# Reshaping a Binder's Contacts with CheW

An arginine stands out at this site on the target: three side chains of the starting binder gather on it, two of them carrying the opposite charge. The target is the chemotaxis protein CheW from Alicyclobacillus, an adaptor that helps couple bacterial chemoreceptors to their signalling kinase. Every structure and outcome here was computed, not measured, so whether any of these designs truly binds is unknown.

Target, CheW: MSDFQAVVFRLGEYQFAADARQVVSIERCAAVQPVPGTLPSIKGVVSRGDEVLPVFDLAEQFGYVSGRDGDQLERSETKLVVVNTDGCKVALAVDDVIDIVQLDDERMVPPPDLVGGVEARYLLGVVGGPEKPVVLMNLERVLSDVQVAQLKQVQERVRG

Starting binder, a minibinder: HTVVVEVNLNGYVFEITIEVDGDEVTVTVELFLPGDEDKEVVGRRVIVDDPNDPNAYYFIFILIEIEEEDGEIELDVKVRVLRRQ

In silico complex, binder last:
């Protein structure tokens, strides 16, 4: 068995994908509550029933935007892709969610050095050949150890 | 084997019914409470154990595109099912 599913999302003018096994849910970004003293791409938290999720602006991480806050995320029709990565659940802010596709893992090739300003170390590979390439992001590498630690700290601080 | 999941996303309330019958998986989505936007994309992952194999499960991803136009709500539902062991 070599098939897997991937959620296709947009950052700036470029499309990337993430393995759907890491994705818990997709929703519109709304009601972000700011938290003081966070690293630049950590924008605050959102509440979901009885859990609190930190919000990480993935477009800002890769330089597609600068300095936008939770209100700007909300007004821009940004989507939250809620993922499990590095032992924490995080709401990744992306510019849009396009599709969910089925891909063949055995047809994955190494990524180029750079795709839309994103370096290969953040990518797992490319699937789908030159006519319809799907560029897979490595969610285990997009967050630094310091960012992961702060995301967990923010989640704990707001949860009480 | 039937699993019912209620999903609350962005003010929308969906009921997702997942039926597993042998090798066949059927997913039904019902909207109970509409949100307050005229265009939305929402998605939810559901994991359902295989009732006939304790070492296997179904990974189901449901993507719902919602469009409200002139008071009418239209749903475009994409379902991806993957059995894992």
């Amino acid at each position: 068995m070599s098939d897997f599913q991937a959620v296709v999302f947009r950052l700036g003018e470029y499309q990337f994908a993430a393995d759907a096994r890491q994705v818990v849910s997709i929703e519109r970004c709304a009601a972000v509550q700011p938290v003081p003293g966070t690293l630049p791409s950590i924008k605050g938290v959102v509440s979901r029933g009885d859990e609190v999720l930190p919000v990480f602006d993935l477009a800002e991480q890769f330089g597609y935007v600068s300095g936008r806050d939770g209100d700007q995320l909300e007004r821009s029709e940004t989507k939250l892709v809620v993922v499990n990565t590095d032992g924490c659940k995080v709401a990744l802010a992306v510019d849009d969610v396009i599709d969910i596709v089925q891909l063949d893992d055995e047809r994955m090739v190494p990524p180029p050095d750079l795709v839309g300003g994103v370096e290969a170390r953040y990518l797992l590979g490319v699937v789908g050949g030159p006519e319809k390439p799907v560029v897979l992001m490595n969610l285990e590498r997009v967050l630094s150890d310091v960012q992961v630690a702060q995301l967990k700290q923010v989640q704990e601080r707001v949860r009480g | 084997h039937t699993v019912v999941v209620e999903v609350n996303l962005n003010g929308y309330v969906f009921e997702i019914t997942i039926e597993v019958d042998g090798d066949e998986v059927t997913v039904t989505v019902e909207l109970f409470l509409p949100g307050d936007e005229d265009k939305e994309v929402v998605g939810r992952r559901v994991i359902v154990d295989d009732p006939n194999d304790p070492n296997a499960y179904y990974f189901i991803f449901i993507l719902i595109e919602i469009e409200e136009e002139d008071g009418e709500i239209e749903l475009d539902v994409k379902v991806r099912v993957l059995r894992r062991q």

That arginine is target R28. In the starting model, binder E37 and E40 formed salt bridges with it, and N10 hydrogen-bonded to its backbone. Along the binder's strands, F61 lay against target V7, V23, I26 and I100, R45 held the backbone of target R21, and K78 paired with target D99. Each mutant below was compared with the parent, the best-ranked design up to that point.

## R45L

The first mutant replaced the strand arginine R45 with leucine, and it was predicted to be severely damaging. In the parent, the R45 side chain hydrogen-bonded to the backbone of target R21, while the residue also packed against target V24 and paired with it backbone to backbone. The mutant could not be placed reliably on the target. Leucine cannot form the side-chain hydrogen bond, which probably contributed. The parent was unchanged.

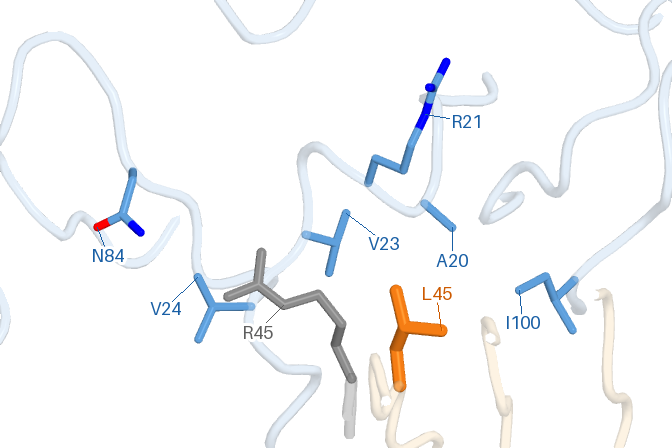
R45L, with the old side chain in gray, the new one in orange and target residues including R21, V23 and V24 in blue. Dashes in these pictures mark polar contacts in a single prediction; the text goes by what most predictions agree on, which may be fewer bonds.

## N10E, R44V and R84K

This mutant changed loop residue N10 to glutamate, R44 to valine and R84 to lysine. It ranked far lower than the parent, again without a dependable model of the complex. N10 had touched target E27 and R28, R44 had made only slight contact with target V24 and S25, and R84 had rested on target M1. The glutamate may have been unwelcome beside target E27, which has the same charge, but the three changes cannot be separated. The parent stayed.

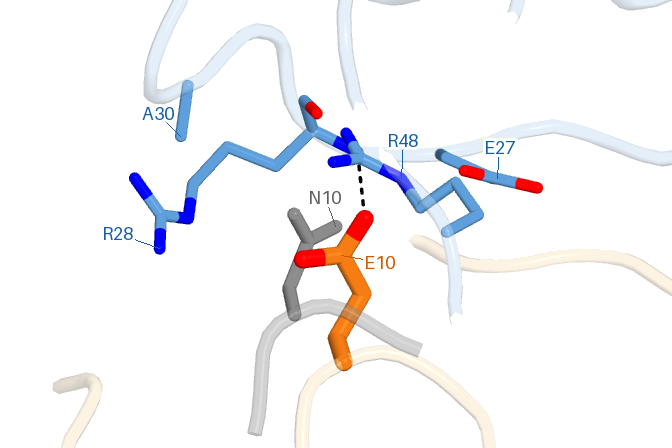
N10E near target E27, R28, A30 and R48.

## F61Y

Here F61, in the middle of a binder strand, became tyrosine. The mutant greatly underperformed the parent in silico. F61 had been surrounded by nonpolar target residues: V7, V23, I26 and I100. Tyrosine keeps the aromatic ring but adds a polar hydroxyl, which may have suited that company poorly. No trustworthy placement emerged to show where the new side chain went, and the parent was kept.

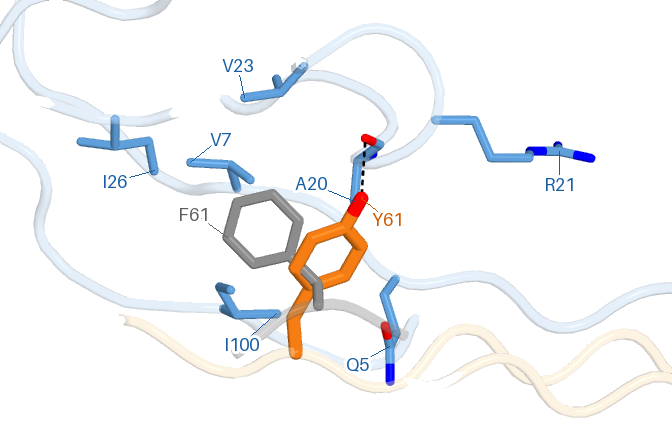
F61Y among target residues including V7, V23, I26 and I100.

## N10W, K78R and V81T

N10 became tryptophan, K78 became arginine and V81 became threonine. Together they were expected to reduce affinity severely. K78 had formed a salt bridge with target D99, and arginine keeps the positive charge, so charge loss does not explain the result. V81 had only grazed target Q5. Tryptophan is much bulkier than asparagine, a possible problem at N10, though the mutant does not isolate it. With no secure model of the complex, the parent carried on.

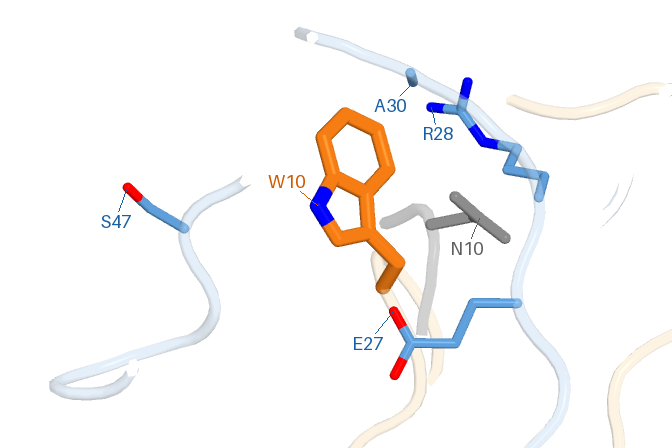
N10W near target E27, R28, A30 and S47.

## L9I, E40R and F59L

This mutant carried isoleucine at L9, arginine at E40 and leucine at F59. It was predicted to diminish binding drastically. L9 had packed against target E27, and F59 against target A20 and R21. At position 40, a glutamate paired with target R28 gave way to a residue of the same charge as R28, so repulsion is a plausible factor. The other two changes may also have mattered. The parent remained in place.

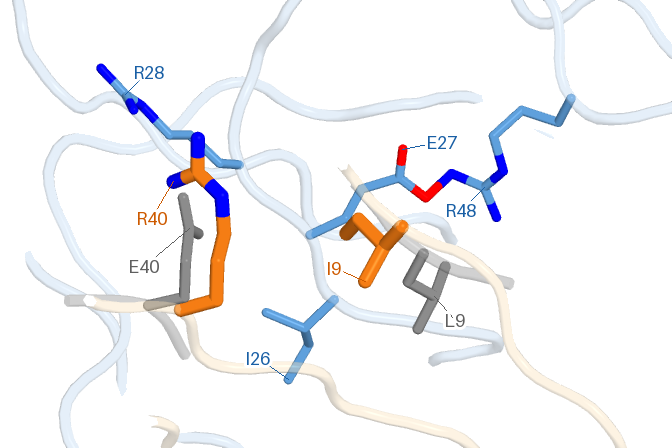
E40R and L9I, laid onto the parent's pose, near target I26, E27, R28 and R48.

## N10E, E40D and R45L

Glutamate at N10 and leucine at R45 returned, now joined by aspartate at E40. The mutant ranked far below the parent. Aspartate preserves the negative charge that E40 had offered target R28, but its side chain is shorter. R45L had already been predicted to be severely damaging alone, so it could account for much of this drop; the effect of E40D cannot be read here. The parent did not change.

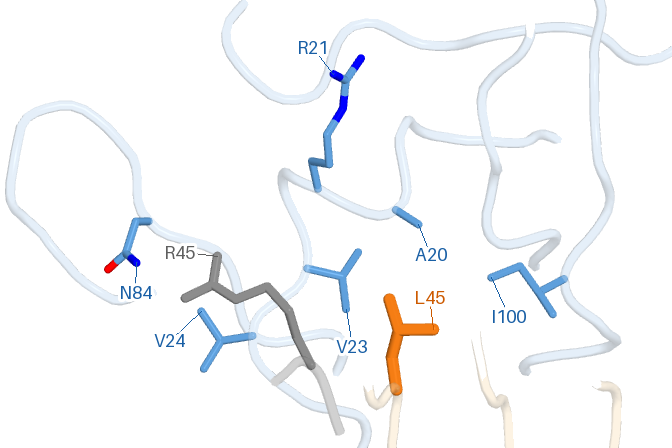
R45L, from the mutant that also carried N10E and E40D, near target A20, R21, V23 and V24.

## R45L, L63R and K78I

R45L appeared again, with arginine at L63 and isoleucine at K78. In silico, the mutant underperformed by a wide margin. L63 had packed against target D99 and I100, and K78 had supplied a positive charge to target D99. Isoleucine cannot make that salt bridge, a likely cost, but R45L alone was already enough for a poor prediction. The parent held its place.

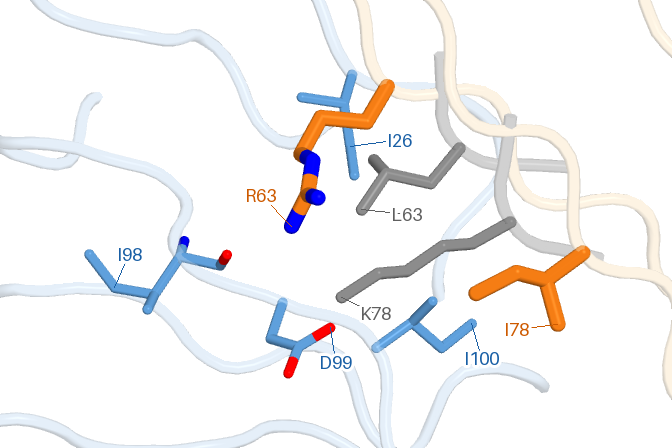
L63R and K78I, laid onto the parent's pose, near target I26, I98, D99 and I100.

## G43V

This single change put valine in place of strand residue G43. It was predicted to be heavily damaging. G43 had paired with target I26 through a hydrogen bond between the two backbones. Valine still has a backbone, but it adds a side chain where glycine has none, and that extra bulk may have disturbed the pairing. The mutant's position on the target was too uncertain to check this. The parent stood.

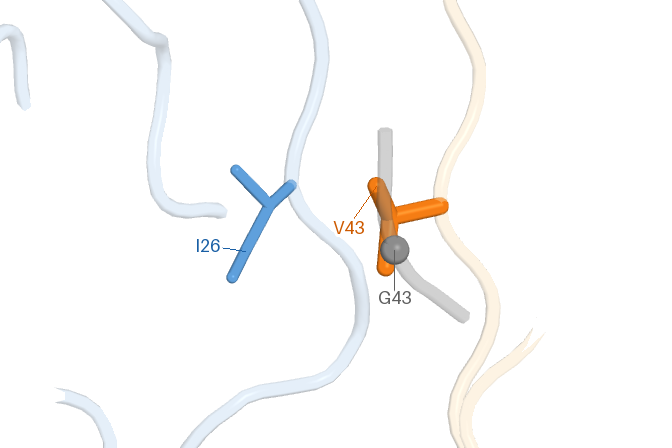
G43V beside target I26.

## F61T

F61 was changed again, this time to threonine. The predicted loss of binding was large. Threonine is smaller than phenylalanine, lacks its ring and is more polar, so it probably could not replace the contacts with target V7, V23, I26 and I100. As with F61Y, no reliable arrangement of the complex was available for comparison. The parent was retained.

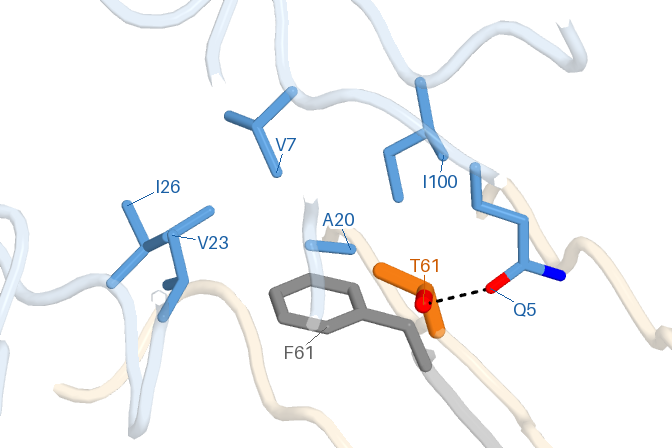
F61T near target residues including V7, V23, I26 and I100.

## E40D, R45L and L82D

This mutant combined aspartate at E40, leucine at R45 and aspartate at L82. It ranked much lower than the parent. L82, on the last contacting strand, had packed against target M1; aspartate replaces that nonpolar side chain with a small charged one. That exchange looks unfavorable, but R45L was again present and again clouds the reading. The parent was still the starting binder.

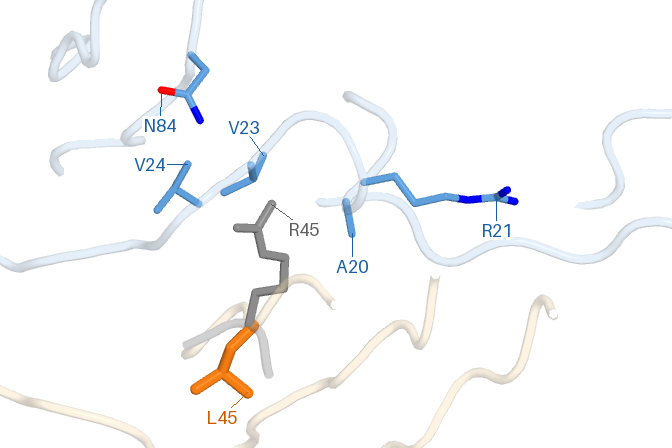
R45L, from the mutant that also carried E40D and L82D, near target A20, R21, V23 and V24.

## E40G, R45A and K78R

Here E40 became glycine, R45 became alanine and K78 became arginine. The mutant was expected to have far lower affinity. Glycine removed the partner E40 had provided for target R28, and alanine, like leucine, cannot hydrogen-bond through its side chain to the backbone of target R21. Either loss might have contributed, and neither was tested separately. The parent was not replaced.

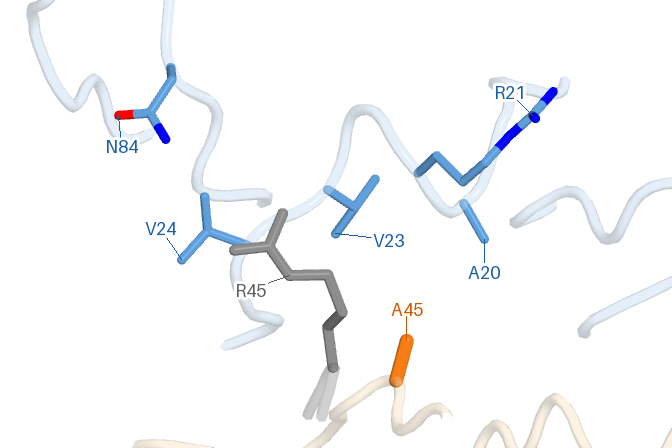
R45A, from the mutant that also carried E40G and K78R, near target A20, R21, V23 and V24.

## E37L

Loop residue E37 alone became leucine, and the change was predicted to be tolerated, leaving the ranking about level. This is notable because E37 had formed a salt bridge with target R28, whereas L37 made no lasting contact with the target. E40 also paired with R28 in the parent, so the interaction at E37 may have been partly redundant. A near tie was not enough to displace the parent, which kept E37.

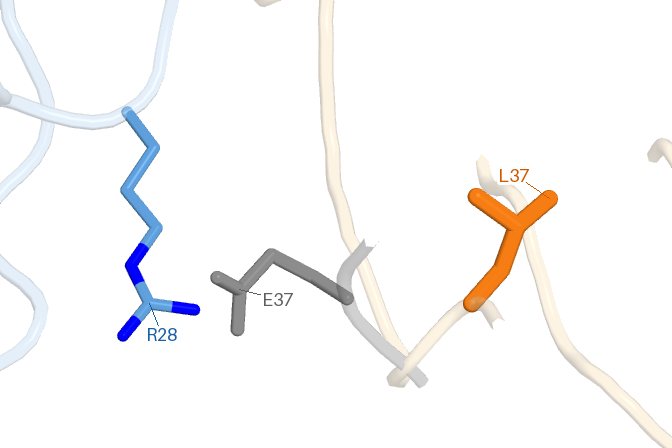
E37L beside target R28.

## E40N, D49E and L82Q

This mutant changed E40 to asparagine, D49 to glutamate and L82 to glutamine. It outperformed the parent in silico and became the new parent, carrying all three changes forward. N40 still packed against target R28 but gave up the salt bridge. Q82 exchanged contact with target M1 for a hydrogen bond to the backbone of target D3, which may have helped. D49 touched nothing steadily before or after, and F61 gained contact with target A20. The gain belongs to the set, not to any one change.

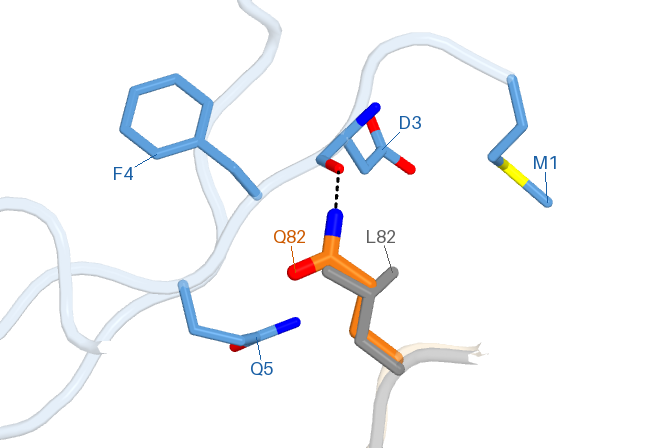
L82Q near target M1, D3, F4 and Q5.

## N10H, E37D and F61W

On the new parent, N10 became histidine, E37 became aspartate and F61 became tryptophan. The mutant was predicted to be damaging, though this time its pose could be examined. H10 kept contact with target R28 but lost target E27, and D37 no longer engaged R28. W61 still met target A20, V23, I26 and I100 but not V7; its larger size may have fitted less well. R45 also lost its contacts with target V24, despite new backbone pairing elsewhere. The parent with N40, E49 and Q82 remained.

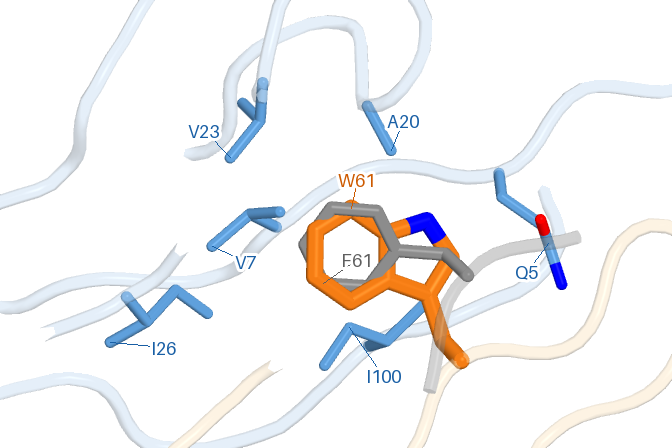
F61W near target Q5, V7, A20, V23, I26 and I100.

## R45K, F59V and K78V

Lysine replaced R45, while valine replaced both F59 and K78. This mutant ranked far lower. K45 kept hydrogen bonds to the target's backbone, so the weak result cannot be put down to losing them. V59, smaller than phenylalanine, lost its packing on target A20 and R21. V78 had no charge to offer target D99, although R80 formed a new salt bridge there. N10 also let go of target R28. The smaller, uncharged replacements probably hurt, but their shares are unknown. The parent persisted.

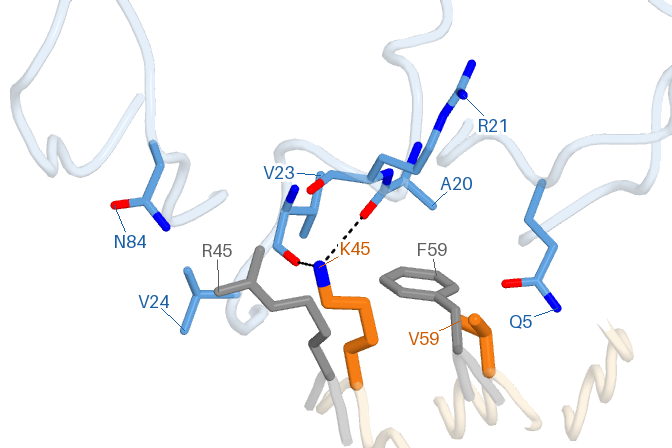
R45K and F59V near target residues including A20, R21, V23 and V24.

## R45M, F61M and Q82E

Methionine was placed at both R45 and F61, and glutamate at Q82. Binding was predicted to fall severely, and the complex could not be modelled with assurance. Methionine has no aromatic ring for position 61 and no side-chain hydrogen bond to offer from position 45. Glutamate also brought a negative charge near target D3, itself acidic. Any of these could have contributed. The parent continued unchanged.

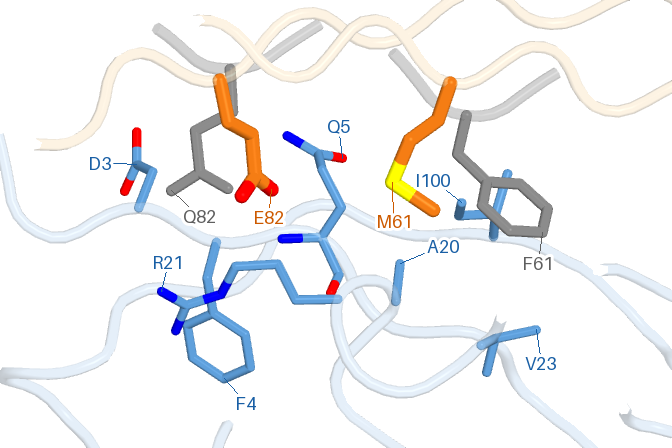
F61M and Q82E, laid onto the parent's pose, near target residues including D3, F4, A20 and V23.

## K39S

A lone change turned loop residue K39 into serine. It was predicted to boost binding strongly, and the mutant became the parent. K39 had made no steady contact with the target, and S39 only brushed target R28. Removing a positive charge near that arginine may have eased repulsion. The neighborhood shifted too: D38 packed against R28, and N40 hydrogen-bonded to target E77 and K79, while E37 lost its salt bridge with R28 and F59 its contact with target A20.

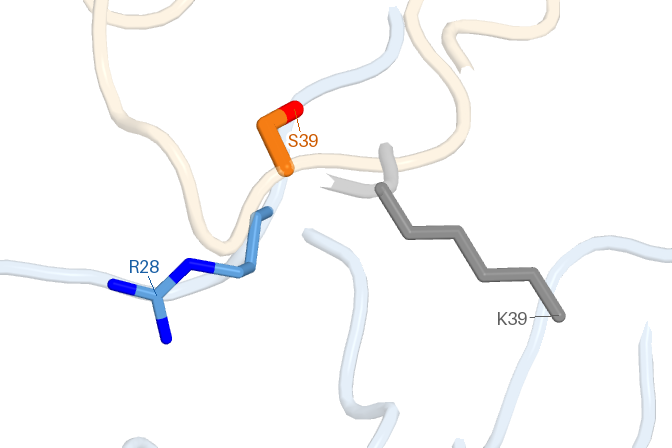
K39S beside target R28, with the earlier binder laid onto the new pose.

## R45L on the K39S parent

Leucine at R45 was tried once more, alone, on the improved background. It was again expected to reduce affinity drastically. R45 in this parent hydrogen-bonded to the backbone of target R21 and packed against target V23 and V24. Losing the side-chain hydrogen bond remains a plausible reason, but the mutant's placement was too uncertain to confirm it. The parent was kept.

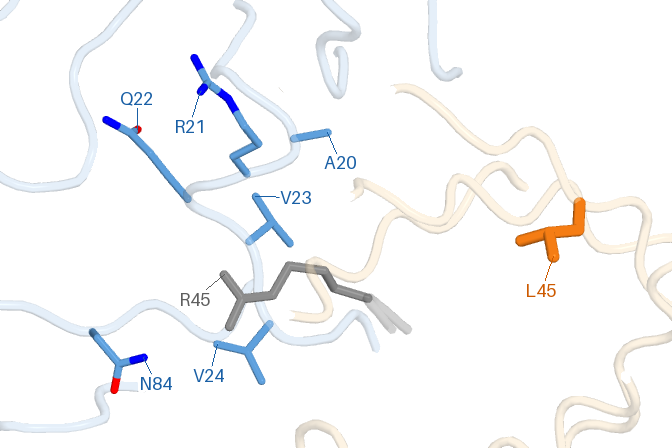
R45L, laid onto the parent's pose, near target residues including A20, R21, V23 and V24.

## The best design

The K39S mutant ranked highest overall, far above the starting binder in the predictions. It differs from the start by K39S, E40N, D49E and L82Q.

Best binder: HTVVVEVNLNGYVFEITIEVDGDEVTVTVELFLPGDEDSNVVGRRVIVEDPNDPNAYYFIFILIEIEEEDGEIELDVKVRVQRRQ

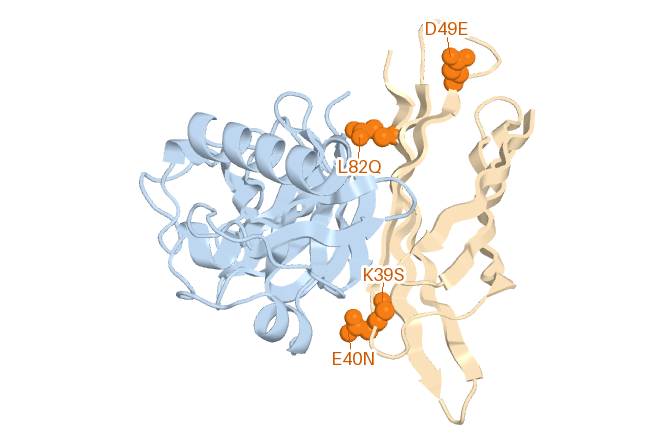
The whole complex, with the target in pale blue, the binder in pale orange and the changed side chains as orange spheres.

## What this target wants from a binder

The predictions favor keeping an arginine at binder position 45, where it reaches the backbone of target R21. Leucine was predicted to be severely damaging alone on two backgrounds; alanine, methionine and lysine also failed, but only alongside other changes. Position 61 favors phenylalanine against the nonpolar surface of target V7, A20, V23, I26 and I100. Tyrosine and threonine failed alone, while tryptophan and methionine fared poorly in combinations. Position 43 favors glycine over valine.

Around target R28, more negative charge is not simply better. Losing E37's salt bridge was tolerated, and asparagine at position 40 was part of a successful set. Removing the lysine at position 39 gave the clearest gain, so the predictions advise against needless positive charge there.

Other lessons are less certain. A neutral polar glutamine at position 82 came with an improvement, while acidic replacements appeared only in failed combinations. A positive charge at position 78 suits target D99, yet arginine never succeeded there in company, so lysine is the safer choice. N10, L9, F59 and L63 also support the interface, but their replacements were never tested alone.